Mutating a nanobody against a Streptomyces acyl carrier protein

The target, acyl carrier protein: MSEHSESYDTVVSVLVGKFQFVRDDLSPEVTVEEVGLDSLGRAEFALCLRQETGVAQDEDGLTGESTLADVARALAS

The starting nanobody: QVQLQESGGGLVEAGGSLRLSCLGSGLISSLRIVGWFRQAPGKEREFVASIMTSTGTTNYADSVKGRFTISRDNAKNTVYLQMSSLKPEDTAVYYCAGRRLGSPSVWGQGTQVTVSS

Here is the predicted structure of the unmutated complex.
């Protein structure tokens, strides 16, 4: 869906721009843990997403099992 | 290489308060984020609170929101967790962690907090 595609582009942009991950290594199916974020890295990621989008994230942060598609879906909510 | 050391844990009655400190051996400002996590016996380590060092932006787990406050004092090279309205459910080992861009997190050794009913 186009809203999820726009949200997904934002997720990728944050990971590349703020965390310096390689764009070609990212896909909707990869988990946050597989990308290489531990629990503190996930907390940082959630804050970066809030700063970029203004969308509040859950206070418990993202789980390592969340896919990048899952993260994008949460932003679209 | 920054090393983190927690202090301030102890035994406190329910409804009471404690302040935890996380002191860096190197500059905490070199870390992008500092956070507090906790682990109760038999449970997974869970997020409590975090602070972005450059902006001061904070985040809290739902279970502690309104009761705990994370803050930073650059002059003392220390991050604090002020805990109030403590409950027996808050009993855990509390860990401080910090993360630089592109590096794995560094973790302190933990400080025990025990809340008696």
């Amino acid at each position: 869906m186009s809203e999820h595609s726009e949200s997904y582009d934002t997720v990728v942009s944050v990971l590349v721009g703020k965390f310096q991950f390689v764009r070609d290594d990212l896909s909707p199916e990869v988990t946050v843990e597989e990308v290489g974020l531990d629990s503190l890295g996930r907390a940082e990621f959630a804050l970066c997403l809030r700063q970029e989008t203004g969308v509040a994230q859950d206070e418990d942060g993202l789980t390592g099992e969340s896919t990048l598609a899952d993260v994008a879906r949460a932003l679209a909510s | 290489q920054v090393q983190l050391q927690e202090s301030g844990g102890g035994l406190v009655e329910a409804g009471g308060s404690l302040r935890l400190s996380c002191l860096g051996s190197g500059l905490i400002s070199s870390l992008r984020i500092v956070g507090w996590f906790r682990q109760a016996p038999g449970k997974e380590r869970e997020f409590v609170a975090s602070i972005m060092t450059s902006t001061g932006t904070t985040n809290y787990a739902d279970s502690v929101k309104g009761r705990f406050t994370i803050s930073r004092d650059n002059a003392k090279n220390t991050v604090y967790l002020q805990m109030s309205s403590l409950k027996p459910e808050d009993t855990a080992v509390y860990y401080c962690a910090g993360r630089r861009l592109g590096s794995p997190s560094v973790w302190g050794q933990g400080t025990q907090v025990t809340v008696s009913s």

All structures and binding outcomes here were computed rather than measured. Numbering runs sequentially along each chain, not by an antibody scheme.

The site centered on a helical stretch of the target from Ser39 to Gln51. The binder's Ile33, Phe37, Phe47 and Met52 covered a hydrophobic strip formed by target Leu40, Ala43 and Leu47, while its Arg32 and Arg99 made salt bridges with target Glu44. CDR2 reached target Arg50 at one end, and CDR3 met target Phe19, Gln20 and Asp38. Each mutant was built on the running best, initially the starting nanobody.

Ile33→Val in CDR1 and Thr55→Asp in CDR2 were predicted to leave binding about as it was. The shorter valine kept target Leu40 and Glu44 but lost Ala43, while Asp55 turned a faint contact with target Gln51 into a hydrogen bond. The loss and gain may have offset each other, and the starting design stayed.

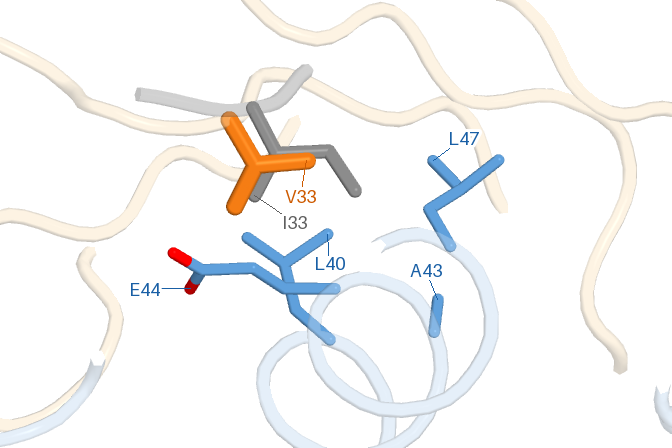
Ile33→Val near target Leu40, Ala43 and Glu44, with the old side chain gray, the new one orange and target residues blue. These views use one predicted model apiece and draw its polar contacts as dashes; the text goes by what most predictions agree on, which may be fewer bonds.

The complex with the Arg32→Ala, Thr58→Leu and Ser105→Asn mutant was predicted to be less tight than the running best. The original residues had supplied a salt bridge to target Glu44, a backbone hydrogen bond to target Arg50 and a hydrogen bond to target Asp38. The mutant could not be placed reliably, so the fate of those bonds was unknown.

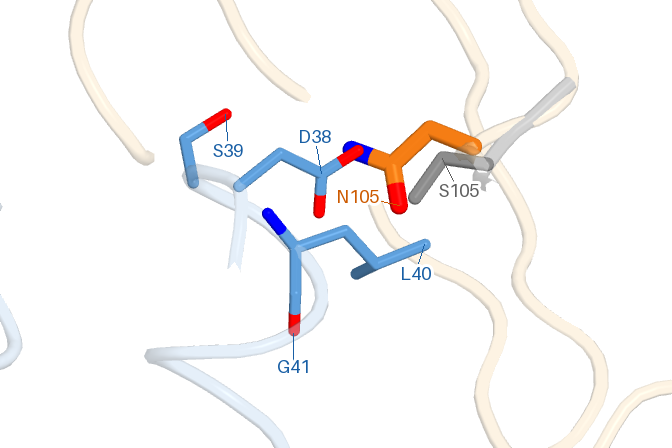
Ser105→Asn overlaid on the earlier pose, beside target Asp38, Ser39 and Leu40.

The Ala97→Phe and Ser105→Asn mutant was expected to bind less strongly than the running best. Ala97 had only grazed target Leu40, and Ser105 had bonded to target Asp38. A phenyl ring may have needed more room than was available, but no dependable structure emerged to show it.

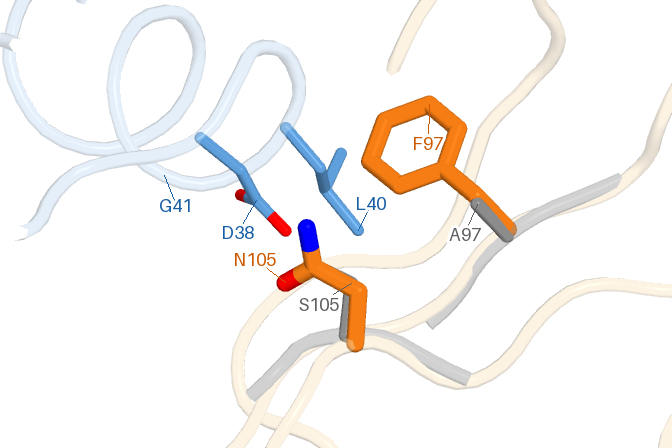
Ser105→Asn and Ala97→Phe on the earlier pose, near target Asp38 and Leu40.

Thr58→Asp in CDR2, with Ala97→Arg and Gly98→Leu in CDR3, weakened predicted binding. Thr58 had made a backbone hydrogen bond to target Arg50, and the small CDR3 residues had sat at the edge of target Leu40. Bulk and charge beside that leucine were plausibly a poor fit, although the new arrangement was uncertain.

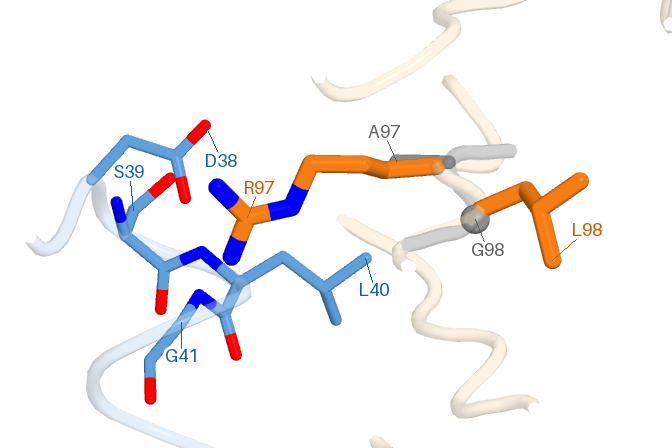
Ala97→Arg and Gly98→Leu on the earlier pose, beside target Asp38 through Gly41.

With Arg32→Asn, Ile33→Val and Thr55→Asp, the complex was predicted to be tighter, and this mutant became the running best. Val33 and Asp55 behaved as in the first mutant, so the difference came from Asn32, at least alongside those two. It gave up the salt bridge and scarcely reached target Glu44. Elsewhere, binder Phe47 lost target Glu59, and binder Asp62 was no longer close to the like-charged target Asp60. Perhaps a second arginine near Arg99 had cost more in crowding and desolvation than it returned.

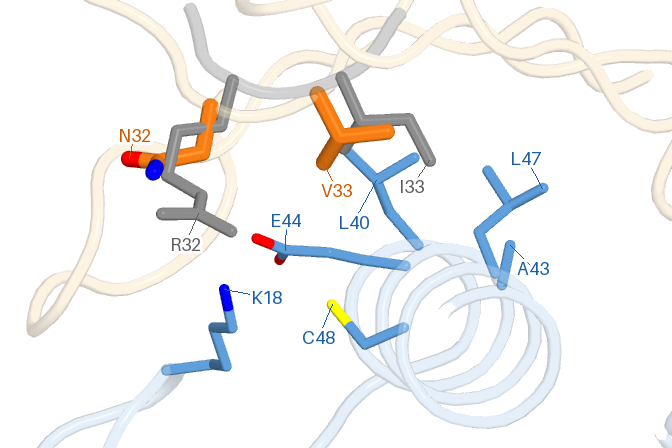
Ile33→Val and Arg32→Asn with target Leu40, Ala43 and Glu44.

The Thr57→Val, Gly98→Lys and Ser105→Ala mutant was computed to bind far less strongly. It removed hydroxyls from residues that had hydrogen-bonded to target Gln51 and Asp38, and put a long, charged chain where glycine had bordered target Leu40. Without a trustworthy model, these effects could not be separated.

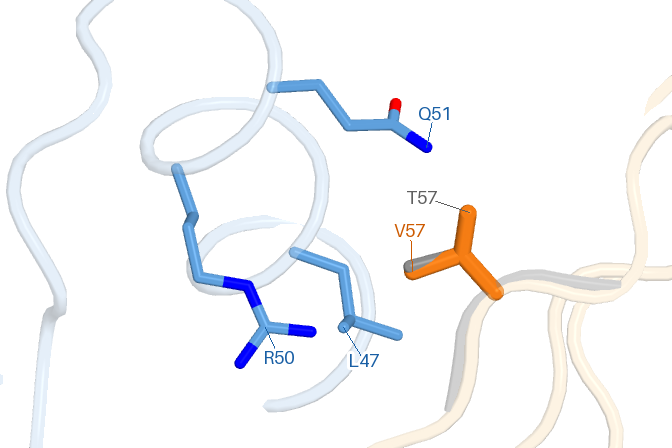
Thr57→Val on the earlier pose, near target Leu47, Arg50 and Gln51.

Val33→Ile in CDR1, with Ala97→Trp and Gly98→Leu in CDR3, was predicted to weaken binding greatly. The new contacts were unresolved. Isoleucine had already fitted against target Leu40 and Glu44 in the starting design, so the likelier trouble was the large side chains at 97 and 98, next to that same leucine.

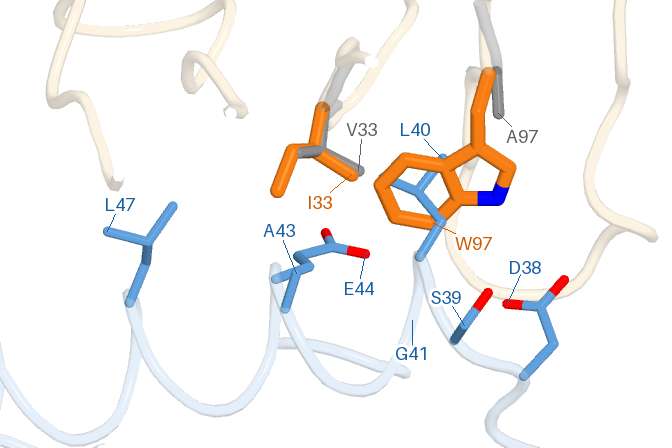
Val33→Ile and Ala97→Trp on the earlier pose, around target Leu40, Ala43 and Glu44.

The complex carrying Ser50→Tyr and Ser105→Gly was modelled as far less tight, with no settled geometry. Binder Ser50 had lightly touched target Ala43 and Leu47, where a tyrosine might have collided with the helix. Glycine also removed the side chain that had bonded to target Asp38, but this pair could not show whether that mattered.

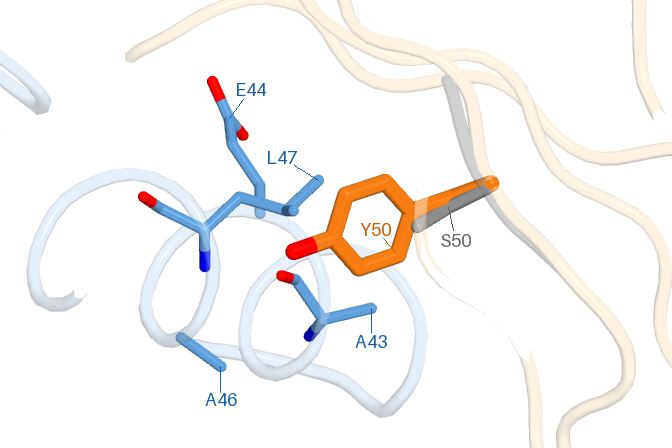
Ser50→Tyr on the earlier pose, facing target Ala43, Ala46 and Leu47.

The Ile51→Thr, Met52→Leu and Thr57→Ser mutant was predicted to bind far more strongly, and all three mutations were carried forward. Leu52 lay against target Leu47 and Cys48, whereas methionine had contacted Glu44 and Leu47. Binder Thr51 now brushed target Leu47. Ser57 lacked threonine's hydrogen bond to target Gln51, but binder Ser54 formed one and Asp55 packed against that glutamine. Binder Arg99 and Leu101 lost contact with target Leu40 and Phe19, respectively. A better hydrophobic match and a resettled CDR2 could explain the gain, though no mutation was tested alone.

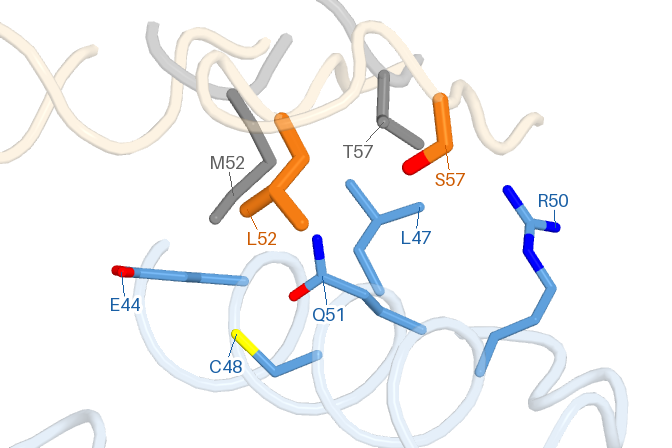
Met52→Leu and Thr57→Ser with target Leu47, Cys48, Arg50 and Gln51.

Asp55→Leu and Asn59→Phe in CDR2, with Arg99→His in CDR3, sharply weakened predicted binding. Asp55 had bonded to target Gln51, Asn59 had rested on target Leu47, and Arg99 had engaged target Phe19 and Glu44. Histidine is shorter and mostly neutral, so it probably could not keep the salt bridge, although the mutant's placement was too uncertain to tell.

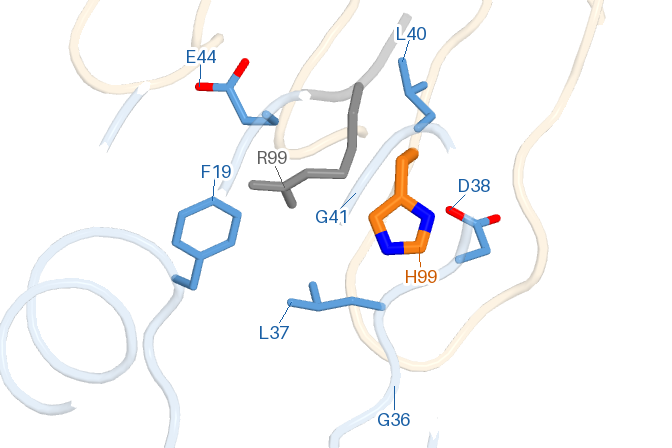
Arg99→His near target Phe19, Leu40 and Glu44.

The complex with Gly98→Ala and Leu101→Ile was predicted to be about as tight as the running best, and was not adopted. Ala98 only skimmed target Leu40, as glycine had, suggesting room for a methyl group. Residue 101 shifted from target Gln20 to Lys18, and binder Asn59 came off target Leu47.

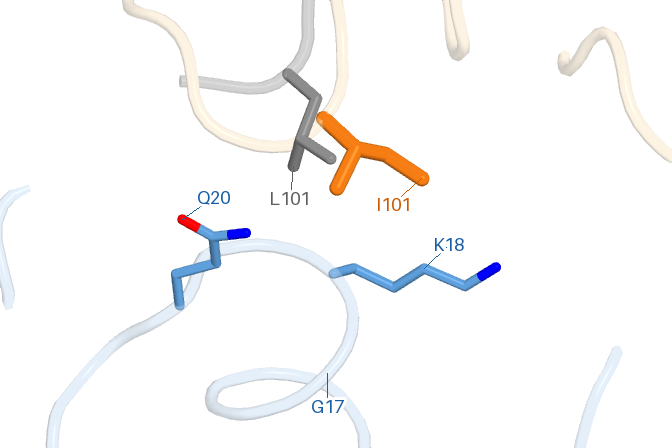
Leu101→Ile beside target Gly17, Lys18 and Gln20.

The Ser54→His and Ser57→Pro mutant was expected to bind about as strongly as the running best, which stayed in place. Proline fitted against target Leu47, Arg50 and Gln51, and binder Asn59 gained a hydrogen bond to that arginine. However, binder positions 54 and 55 lost their hydrogen bonds to target Gln51, and Leu101 left target Gln20. It looked like an even trade.

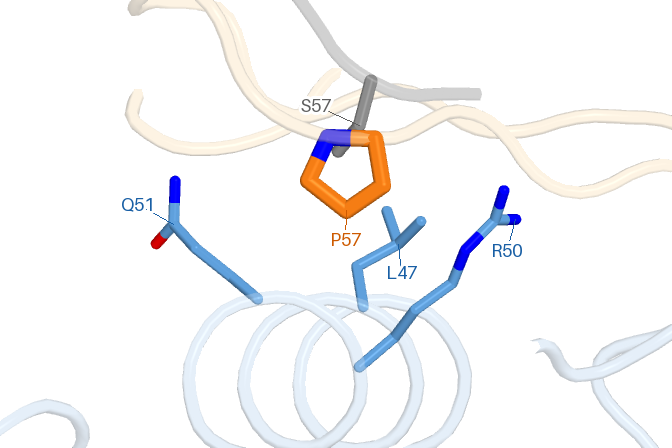
Ser57→Pro with target Leu47, Arg50 and Gln51.

Ser50→Met and Leu52→Tyr in CDR2, with Arg99→Asn in CDR3, were predicted to weaken binding severely. No reliable complex was obtained. The larger residues may have crowded the helix around target Leu47, and asparagine lacked the charge and reach that Arg99 had brought to target Glu44 and Phe19.

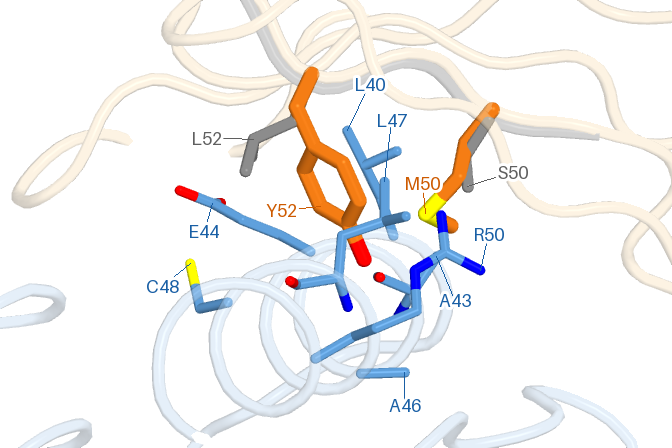
Leu52→Tyr and Ser50→Met on the earlier pose, near target Ala43, Leu47 and Cys48.

With Leu101→Ile and Ser105→Gly, the modelled complex was tighter, making this the running best. Ile101 again moved from target Gln20 to Lys18, and binder Asn59 again left target Leu47. Gly105 lost the hydrogen bond to target Asp38 and only grazed Leu40, so that bond was dispensable here. Since Ile101 had made little difference alongside Ala98, glycine may have helped by relaxing the loop, but the contacts did not explain the gain.

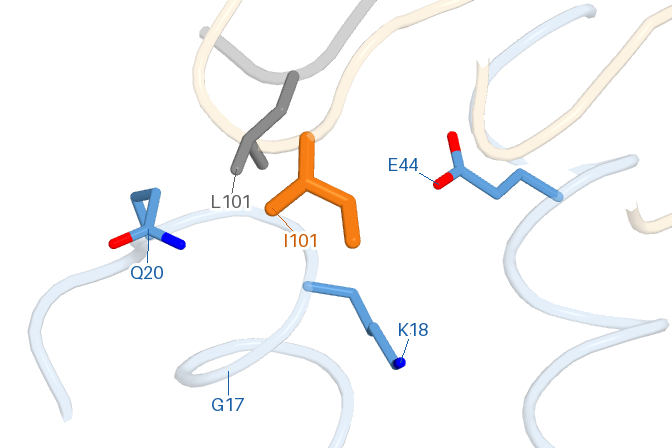
Leu101→Ile near target Lys18, Gln20 and Glu44.

The Ser54→Asp, Asp55→Glu and Gly102→Tyr mutant was computed to bind far less strongly. Glu55 took over hydrogen bonding to target Gln51 from position 54. Tyr102 bonded to the backbone of target Gly17 and covered Lys18, Phe19 and Gln20, a patch glycine had hardly reached. These richer contacts did not account for the result; adjacent negative charges or lost loop flexibility might have.

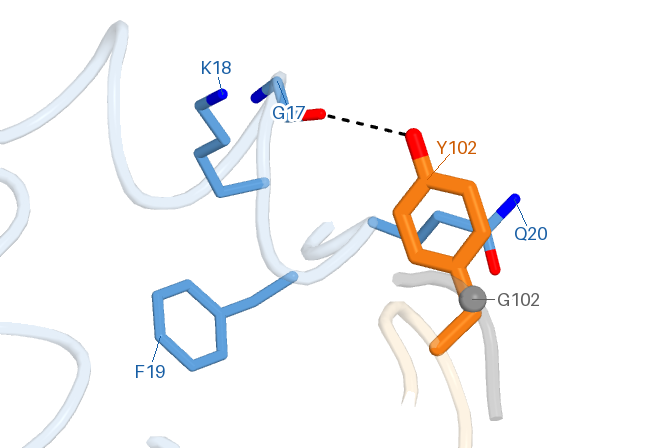
Gly102→Tyr with target Gly17, Lys18, Phe19 and Gln20.

Thr58→Ala in CDR2, with Ile101→Val and Gly102→Pro in CDR3, weakened predicted binding. Ala58 kept the backbone bond to target Arg50, Val101 touched target Lys18 through Gln20, and Pro102 made little contact. However, binder Asn32 and Arg99 lost the hydrogen bonds they had by then formed to target Glu44 and the Lys18 backbone, respectively, and binder Asp62 came near target Asp58. A stiffer CDR3 may have shifted the fit.

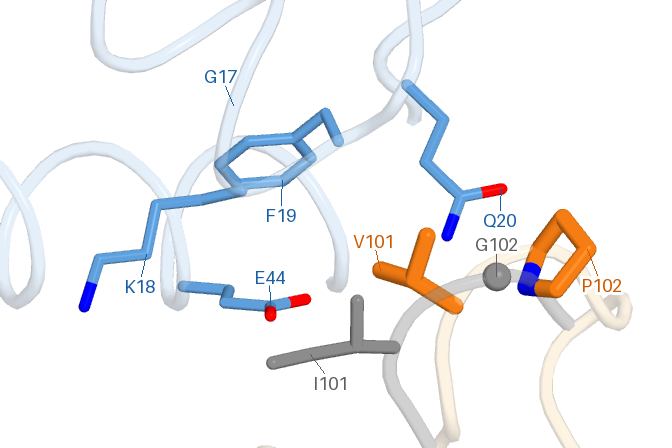
Ile101→Val and Gly102→Pro beside target Lys18, Phe19 and Gln20.

The complex with Ser50→Arg, Leu52→Val and Ser57→Ala was predicted to be much less tight, and its geometry was unclear. Both serines had made only glancing contacts around target Leu47, while Leu52 had covered target Leu47, Cys48 and Gln51. Arginine may have been too large for its spot, or valine too short.

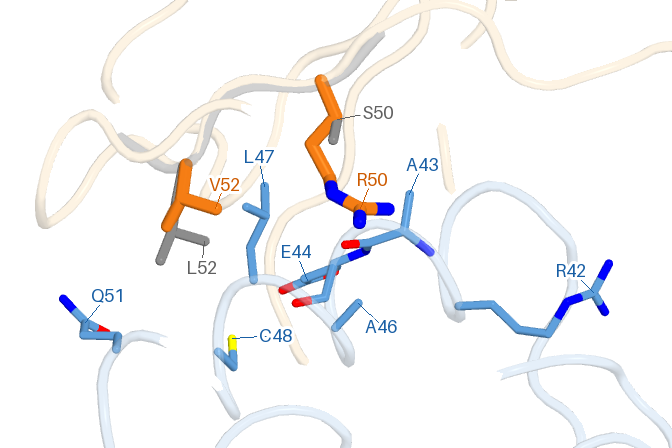
Ser50→Arg and Leu52→Val on the earlier pose, near target Ala43, Leu47 and Cys48.

The Asn32→Asp, Ser50→Ala and Arg99→Gln mutant was expected to bind far less strongly. Asp32 replaced a hydrogen bond to target Glu44 with a nearby like charge. Gln99 rested on target Leu40, giving up the Glu44 salt bridge, the Phe19 packing and the Lys18 backbone bond. Ala50 kept serine's light contacts, so the more negative surroundings of target Glu44 seemed the likeliest cause.

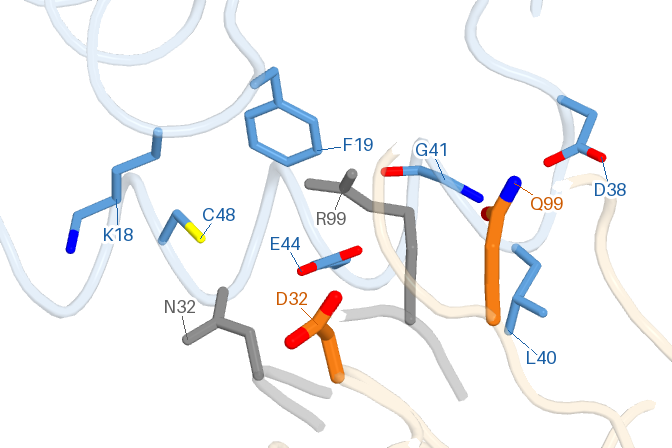
Arg99→Gln and Asn32→Asp with target Lys18, Phe19, Leu40 and Glu44.

Ser57→Thr in CDR2, with Gly98→Ser and Gly102→Met in CDR3, was predicted to weaken binding greatly. Thr57 gained packing against target Arg50 and Met102 against target Gln20, while Ser98 stayed at the fringe of target Leu40. The contacts offered no explanation, though CDR3 may have needed a backbone shape that glycine adopts more easily.

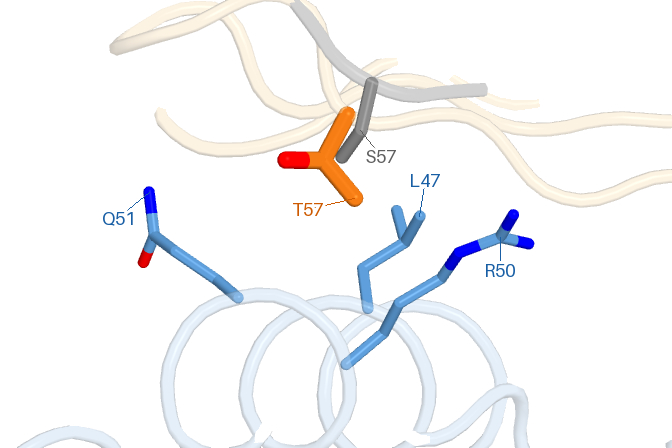
Ser57→Thr beside target Leu47, Arg50 and Gln51.

The best design overall carried Arg32→Asn, Ile33→Val, Ile51→Thr, Met52→Leu, Thr55→Asp, Thr57→Ser, Leu101→Ile and Ser105→Gly. It was predicted to bind far more strongly than the start, with a confidently modelled interface.

Its sequence: QVQLQESGGGLVEAGGSLRLSCLGSGLISSLNVVGWFRQAPGKEREFVASTLTSDGSTNYADSVKGRFTISRDNAKNTVYLQMSSLKPEDTAVYYCAGRRIGSPGVWGQGTQVTVSS

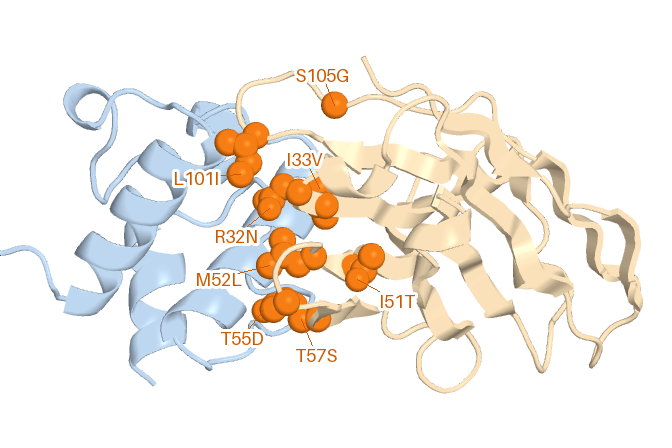
The whole final complex, with the target pale blue, the binder pale orange and side chains that differ from the start as orange spheres.

For this target, the predictions favored a close hydrophobic cover over the helix: binder Val33, Phe37, Ala97 and Trp107 around target Leu40, binder Phe47 on target Ala43, and binder Leu52 on target Leu47 and Cys48. Target Glu44 was best matched by a long, positive Arg99, which also reached target Lys18 and Phe19, and a neutral hydrogen-bonding Asn32. At the edges, the binder's small polar Ser54 and Asp55 met target Gln51, Thr58 made a backbone bond to target Arg50, and Ile101 lay against target Lys18.

The predictions disfavored mutants with bulky residues at binder positions 50, 97 or 98, an acid at 32, or a replacement for Arg99 or Gly102, although each of these came with other mutations. Extra contacts alone did not ensure better predicted binding. The favored binder kept its central arginine and hydrophobic cover, with small residues around them.